# Editing a minibinder against an Agenet domain-containing protein

Target, an Agenet domain-containing protein from Mesangiospermae (possibly one domain of it): MGGLDFFTKGMEVEVCSDDVGFRGAWFTATVLRSNLKQKKICVEYKTLVASEKDTRPLREFVNMANLRPIPPREIKRSFESSDEVDAYHNDGWWEGVVVKVLDSSRYSVYFRSGKEQIEFEESQLRIHREWVNGFWVPPMKEEEETVEKVEKKEELPQSQQQQQEKKMMKKKQVIGNFS

Starting binder: MTKDEQVKSIANDFFDNLFDHRRAKRYGNTAEAEASQAQMDALRAEAREFADDPDLSPQAKTDVELVLDAQ

This is the structural model for those sequences.
Amino acid sequence: MGGLDFFTKGMEVEVCSDDVGFRGAWFTATVLRSNLKQKKICVEYKTLVASEKDTRPLREFVNMANLRPIPPREIKRSFESSDEVDAYHNDGWWEGVVVKVLDSSRYSVYFRSGKEQIEFEESQLRIHREWVNGFWVPPMKEEEETVEKVEKKEELPQSQQQQQEKKMMKKKQVIGNFS
Amino acid sequence: MTKDEQVKSIANDFFDNLFDHRRAKRYGNTAEAEASQAQMDALRAEAREFADDPDLSPQAKTDVELVLDAQ
């Protein structure tokens, strides 16, 4: 159930942005309240702030399409070349692909948004998952159900490809670290 | 374009197609998986022409190796 009543006050969520500098990233936030008439949810970000001088957490109304629950945490994980991952960087989880296993705990990850490769420790990575019609894709590893029943609906990647340069002062800029 | 720039472009295009390929496989989009695989194969062949080029920077040599060793 992915309706407005699914995201209740106090729930931890992840929020994506259509802004050019933040495409492909999910930022942790807490639900403050919903506006049922506008189908928006007010969130407070865990780490994003209004500016470096104002350390109060950023709050904003976001469309429900840009929210998802916190992905399930895998207890045991290792990654291989070509694996899709999210890497924790600049206060958010950024989609990348593993391009090299450097050793048992370190990986080189390519990011399409910056067209660059950055090394990460295993602890900074997680399996890349998408929230589609109330289900994780891929599902939890104990559940080998495919997405053929919920297919074709893509929540994130398609909506982010129509981006233009926009207000980046509202959130941390990542261009310097990825270029 | 310099050789380093050509290699960087090949590698970026290869990895962008790797993204598309993994997503196509995840959602069962066979035509897209085949198209992205074909592009990866072509880009790997282009990268192979640089495999022993002494004029490449260390980073460009690394990029060639990553493309050739993918999978």

None of these binders was made or assayed; all structures and binding effects are predictions.

1. The first mutant combined D16S and R23I, and the modelled interaction became much weaker. In the parent sequence, these helix 1 residues met opposite charges: Asp16 paired with the target's Lys115, also contacting its Tyr110 and Arg112, while Arg23 paired with target Glu130. The mutant could not be placed reliably, perhaps because both charges were gone.

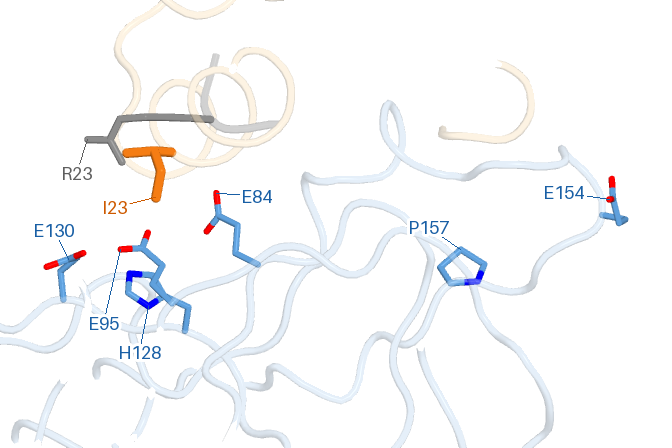
R23I is shown near target Glu84, Glu95 and Glu130, with the old side chain gray, the new one orange and target residues blue. The close-ups each come from a single predicted structure, whose polar contacts are dashed; the text counts only contacts that most of the models share.

2. R22Y and R26H, further along helix 1, greatly weakened the modelled interaction. Binder Arg22 had hydrogen-bonded to the backbone of target Ser82, and binder Arg26 had formed salt bridges with target Glu84 and Glu130. No dependable binding arrangement emerged; two largely uncharged rings may suit this acidic patch poorly.

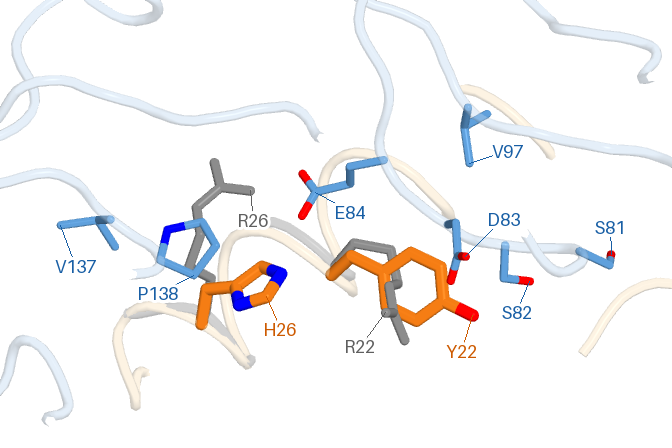
R22Y and R26H are overlaid on the parent's pose near target Ser82, Glu84 and Val137.

3. With D4N and T62N, the modelled interaction grew stronger, and this mutant became the parent sequence. Position 4 in helix 1 made no lasting contact before or after. In helix 3, Asn62 grazed target Lys100 and Gln117, whereas threonine had no steady partner. Such light contact does not clearly explain the gain.

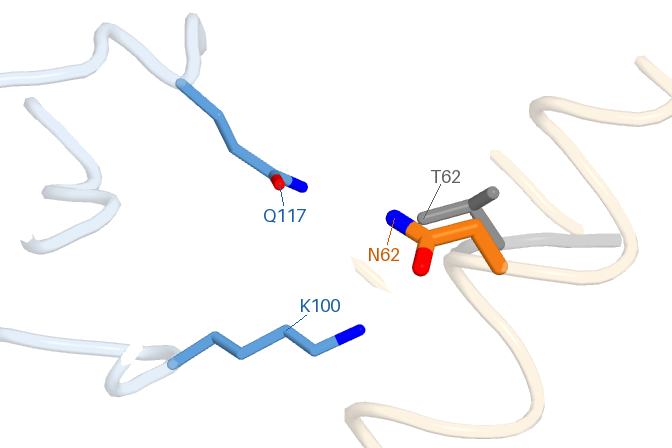
T62N appears beside target Lys100 and Gln117.

4. D20S and R23E gave a weaker modelled interaction. Binder Ser20 only brushed target Arg112, which aspartate had held in a salt bridge. Binder Glu23 now paired with that arginine, but lay close to the like charge of target Glu130. The binder shifted, and its Asp16 lost its bonds to target Tyr110 and Arg112, so the new pairing apparently did not offset the disruption.

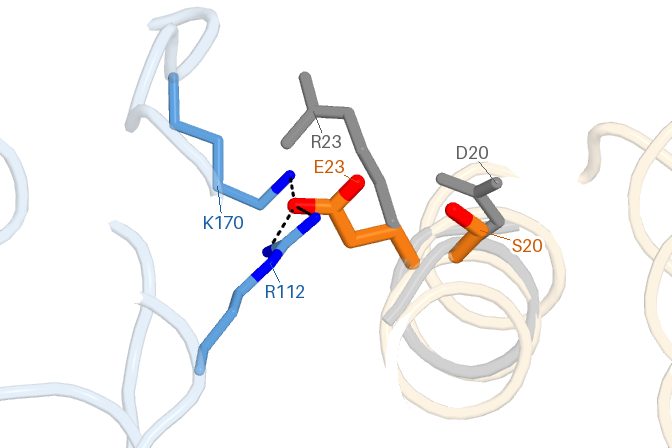
D20S and R23E are shown with target Arg112 and Lys170, the old binder overlaid on the new pose.

5. The modelled interaction weakened with F19G and R26K. Binder Phe19 had rested against target Glu95, Gly96, Val97, Tyr110 and Arg112; glycine, lacking a side chain, merely skimmed target Glu84. Binder Lys26 kept arginine's salt bridges and packing, so the emptied space at position 19 was the likelier cause.

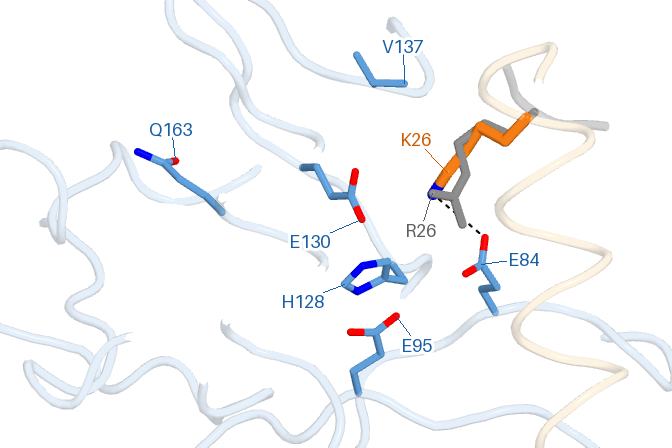
R26K is drawn among target Glu84, Glu130 and Val137.

6. Pairing D16I with D20N left the modelled interaction far weaker. Both binder aspartates had paired with target Arg112, and Asp16 had also bonded to target Lys115 and Tyr110. Neither replacement held a steady contact. The binder moved, and helix 3 lost contacts with target Lys100 and Gln117, suggesting that this polar network helped position it.

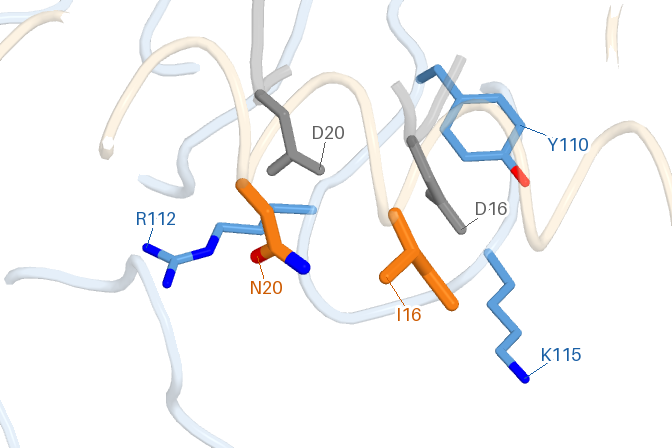
D16I and D20N appear with target Tyr110, Arg112 and Lys115.

7. Y27M and D63E made the modelled interaction much weaker. In helix 1, Tyr27 had hydrogen-bonded to target Glu130 and leaned on target Val132; in helix 3, Asp63 had hydrogen-bonded to target Gln117. Methionine lacks the hydroxyl, and glutamate reaches further than aspartate. Either could have mattered, but the mutant's placement was too uncertain to assign contacts.

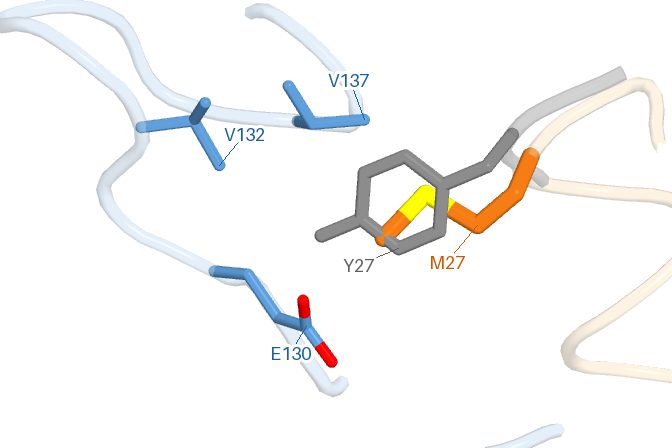
Y27M is shown beside target Glu130, Val132 and Val137.

8. For K8I with D20N, the result was a weaker modelled interaction. In helix 1, Ile8 lost lysine's faint contact with target Lys115. Binder Asn20 still reached target Arg112, through a hydrogen bond instead of a salt bridge. The effects of these two modest contact changes could not be separated.

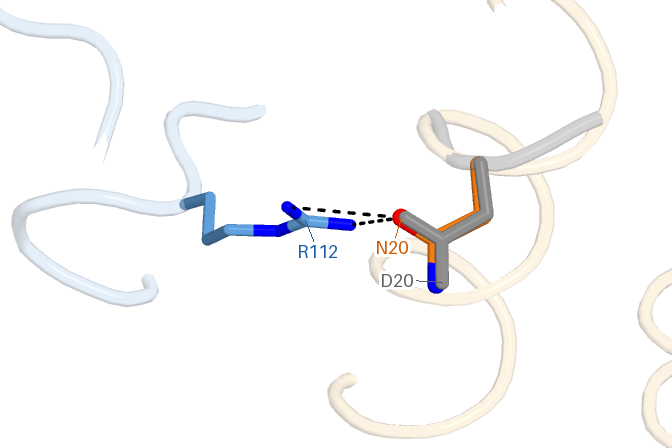
D20N is drawn with target Arg112.

9. F19L and S36T strengthened the modelled interaction, and both entered the parent sequence. Binder Leu19 covered the same patch as phenylalanine: target Glu95, Gly96, Val97, Tyr110 and Arg112. Position 36 in helix 2 had no steady target contact in either form. A smaller, branched hydrophobic side chain may have fitted more comfortably, but the unchanged contacts left the gain unexplained.

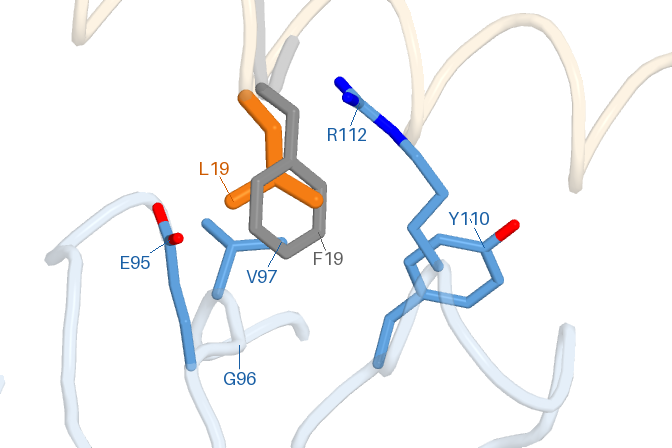
F19L appears among target Glu95, Gly96, Val97, Tyr110 and Arg112.

10. Introducing R26E and N29Y weakened the modelled interaction. Binder Glu26 lay against target Val137 and Pro138 but lost the salt bridges to target Glu84 and Glu130, and binder Tyr27 lost its hydrogen bond. Binder Arg23 gained pairings with target Glu84 and Glu95, apparently without compensating. Position 29, in a binder loop, never engaged the target steadily, so charge reversal at the acidic patch was the more probable cause.

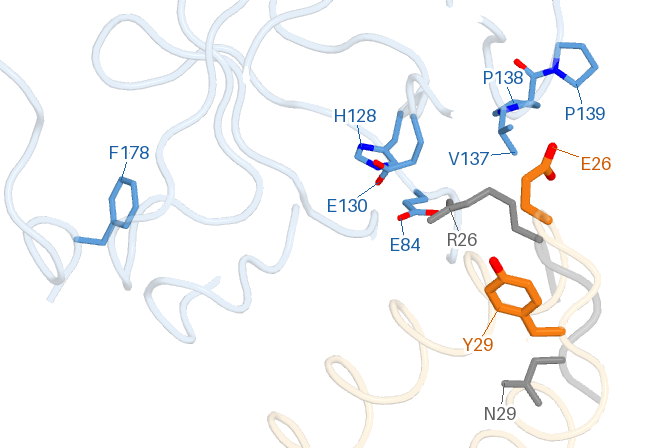
R26E and N29Y are shown with target Glu84, Glu130, Val137 and Pro138.

11. The modelled interaction got stronger with L18I and E46Q, which were carried into the parent sequence. Binder Ile18 sat against target Ser82 and Val97, as leucine had, while position 46 in helix 2 remained without a steady partner. Isoleucine's different branching or the removal of a negative charge might have helped; the contacts did not reveal which.

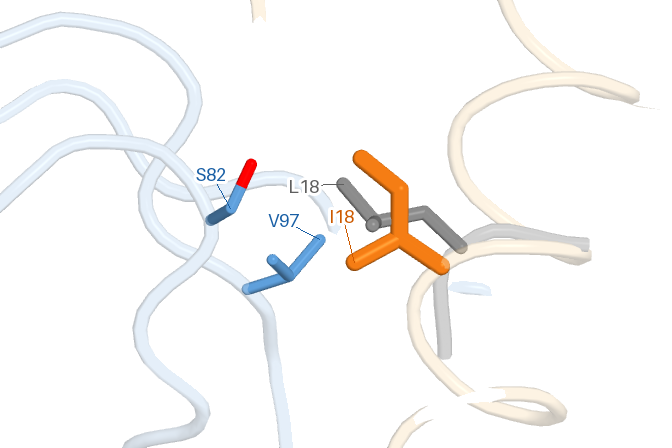
L18I is drawn beside target Ser82 and Val97.

12. D16G and L19F produced a far weaker modelled interaction. Binder Gly16 only grazed target Tyr110 and Arg112, giving up aspartate's hydrogen bonds and salt bridges, while binder Phe19 resumed its earlier packing. Glycine also tends to destabilize helices, so it probably contributed, although L19F undid part of an earlier favorable pair.

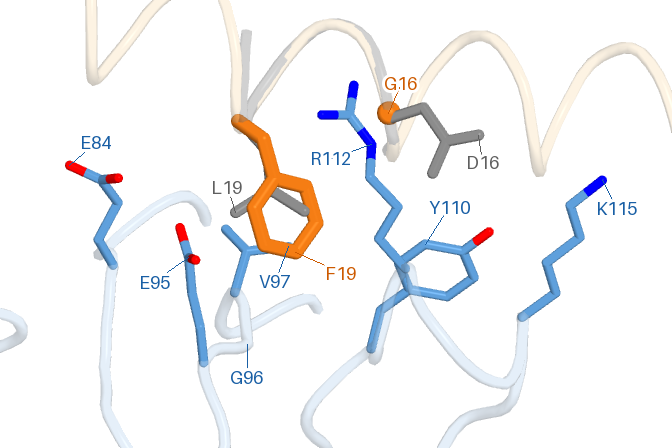
D16G and L19F appear with target Val97, Tyr110, Arg112 and Lys115.

13. With D16S and R22H, the modelled interaction stayed about the same, and the parent sequence was kept. Binder Ser16 lost the salt bridges but retained a backbone hydrogen bond with target Arg112. Binder His22 preserved the bond to the backbone of target Ser82 and rested on target Glu84. Neither charge therefore seemed essential here. This cast suspicion on R23I in the first mutant, although that mutant had a different parent sequence.

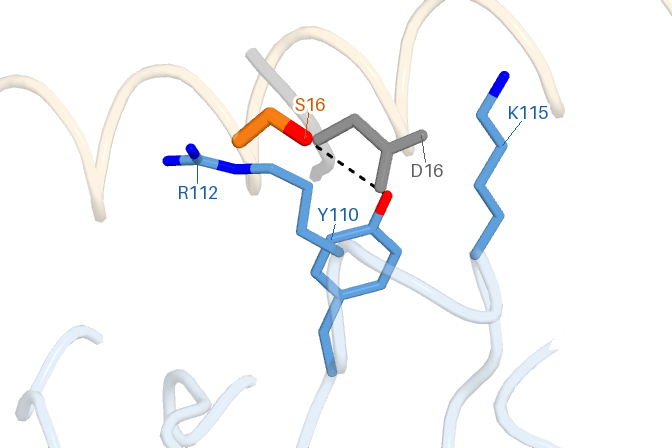
D16S is shown near target Tyr110, Arg112 and Lys115.

14. F15V and L66M sharply weakened the modelled interaction. Phe15 in helix 1 and Leu66 in helix 3 had both pressed on target Val99. The smaller Val15 touched target Val97 instead, keeping target Tyr110, while Met66 kept target Val99 but lost target Lys100. The binder shifted and lost backbone hydrogen bonds at its Asn12 and Asp16, so the original hydrophobic pair probably helped seat both helices.

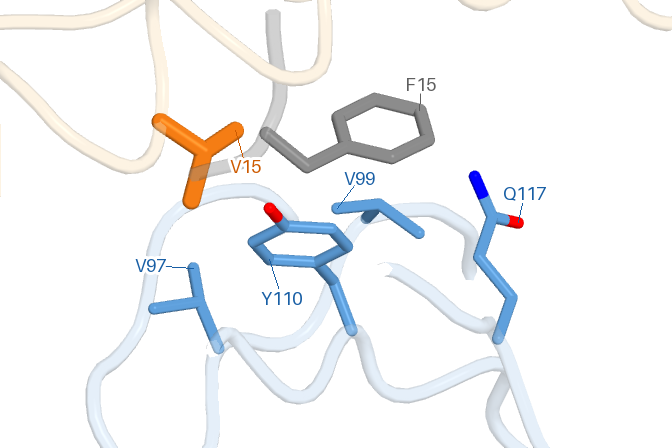
F15V is drawn among target Val97, Val99, Tyr110 and Gln117.

15. D20V and R22K left the modelled interaction essentially unchanged and were not adopted. Binder Lys22 maintained the hydrogen bond to the backbone of target Ser82. Binder Val20 scarcely reached target Arg112, so that salt bridge appeared dispensable here. Earlier losses involving position 20 may thus have owed more to the accompanying edits or the particular replacements.

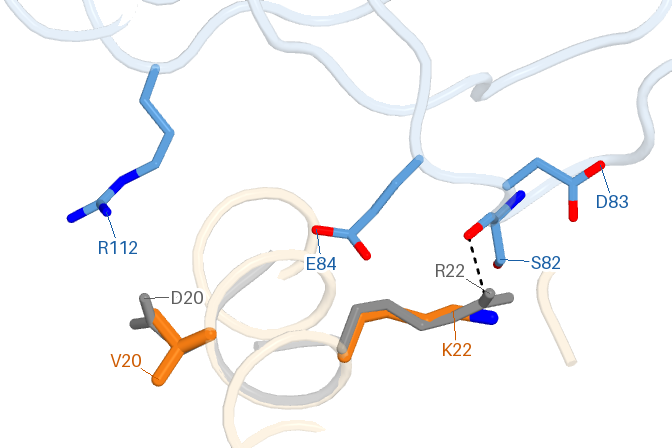
D20V and R22K appear with target Ser82, Asp83, Glu84 and Arg112.

The best design was mutant 11, carrying D4N, L18I, F19L, S36T, E46Q and T62N: MTKNEQVKSIANDFFDNILDHRRAKRYGNTAEAEATQAQMDALRAQAREFADDPDLSPQAKNDVELVLDAQ

Its modelled interaction was much stronger than the starting binder's, and its interface was predicted with confidence.

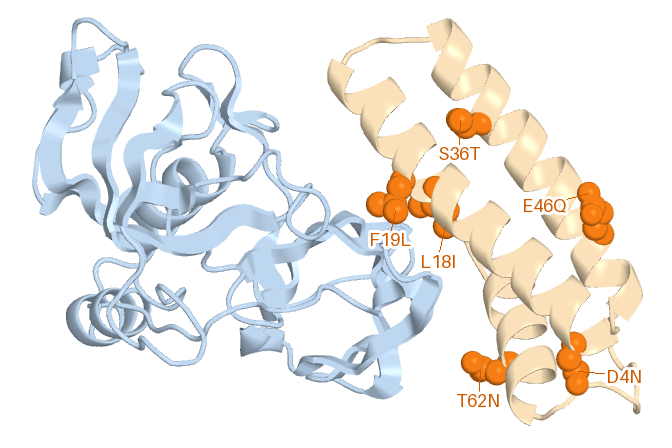
The final complex shows the target in pale blue and the binder in pale orange, with side chains that differ from the start as orange spheres.

The predictions favored a binder whose helix 1 carried most of the interface, laying hydrophobic side chains across the target's strands. Binder Phe15, Ile18 and Leu19, supported by Leu66 from helix 3, covered the surface around target Val97, Val99 and Tyr110. Gains accompanied conservative swaps at positions 18 and 19, although no edit was tried alone.

Polar contacts flanked this core. Binder position 16 suited a small polar residue, aspartate or serine, beside target Arg112. Toward target Glu84 and Glu130, the predictions favored positive side chains at binder positions 23 and 26, and the best design retained the hydrogen bonds of its Tyr27 and Asp63. Binder position 22 accepted arginine, histidine or lysine, each bonding to the backbone of target Ser82, and position 20 tolerated valine. Judging from these paired edits, the changes to avoid were glycine at 16 or 19, isoleucine at 16, a small side chain at 15, and removing or reversing the positive charges at 23 and 26.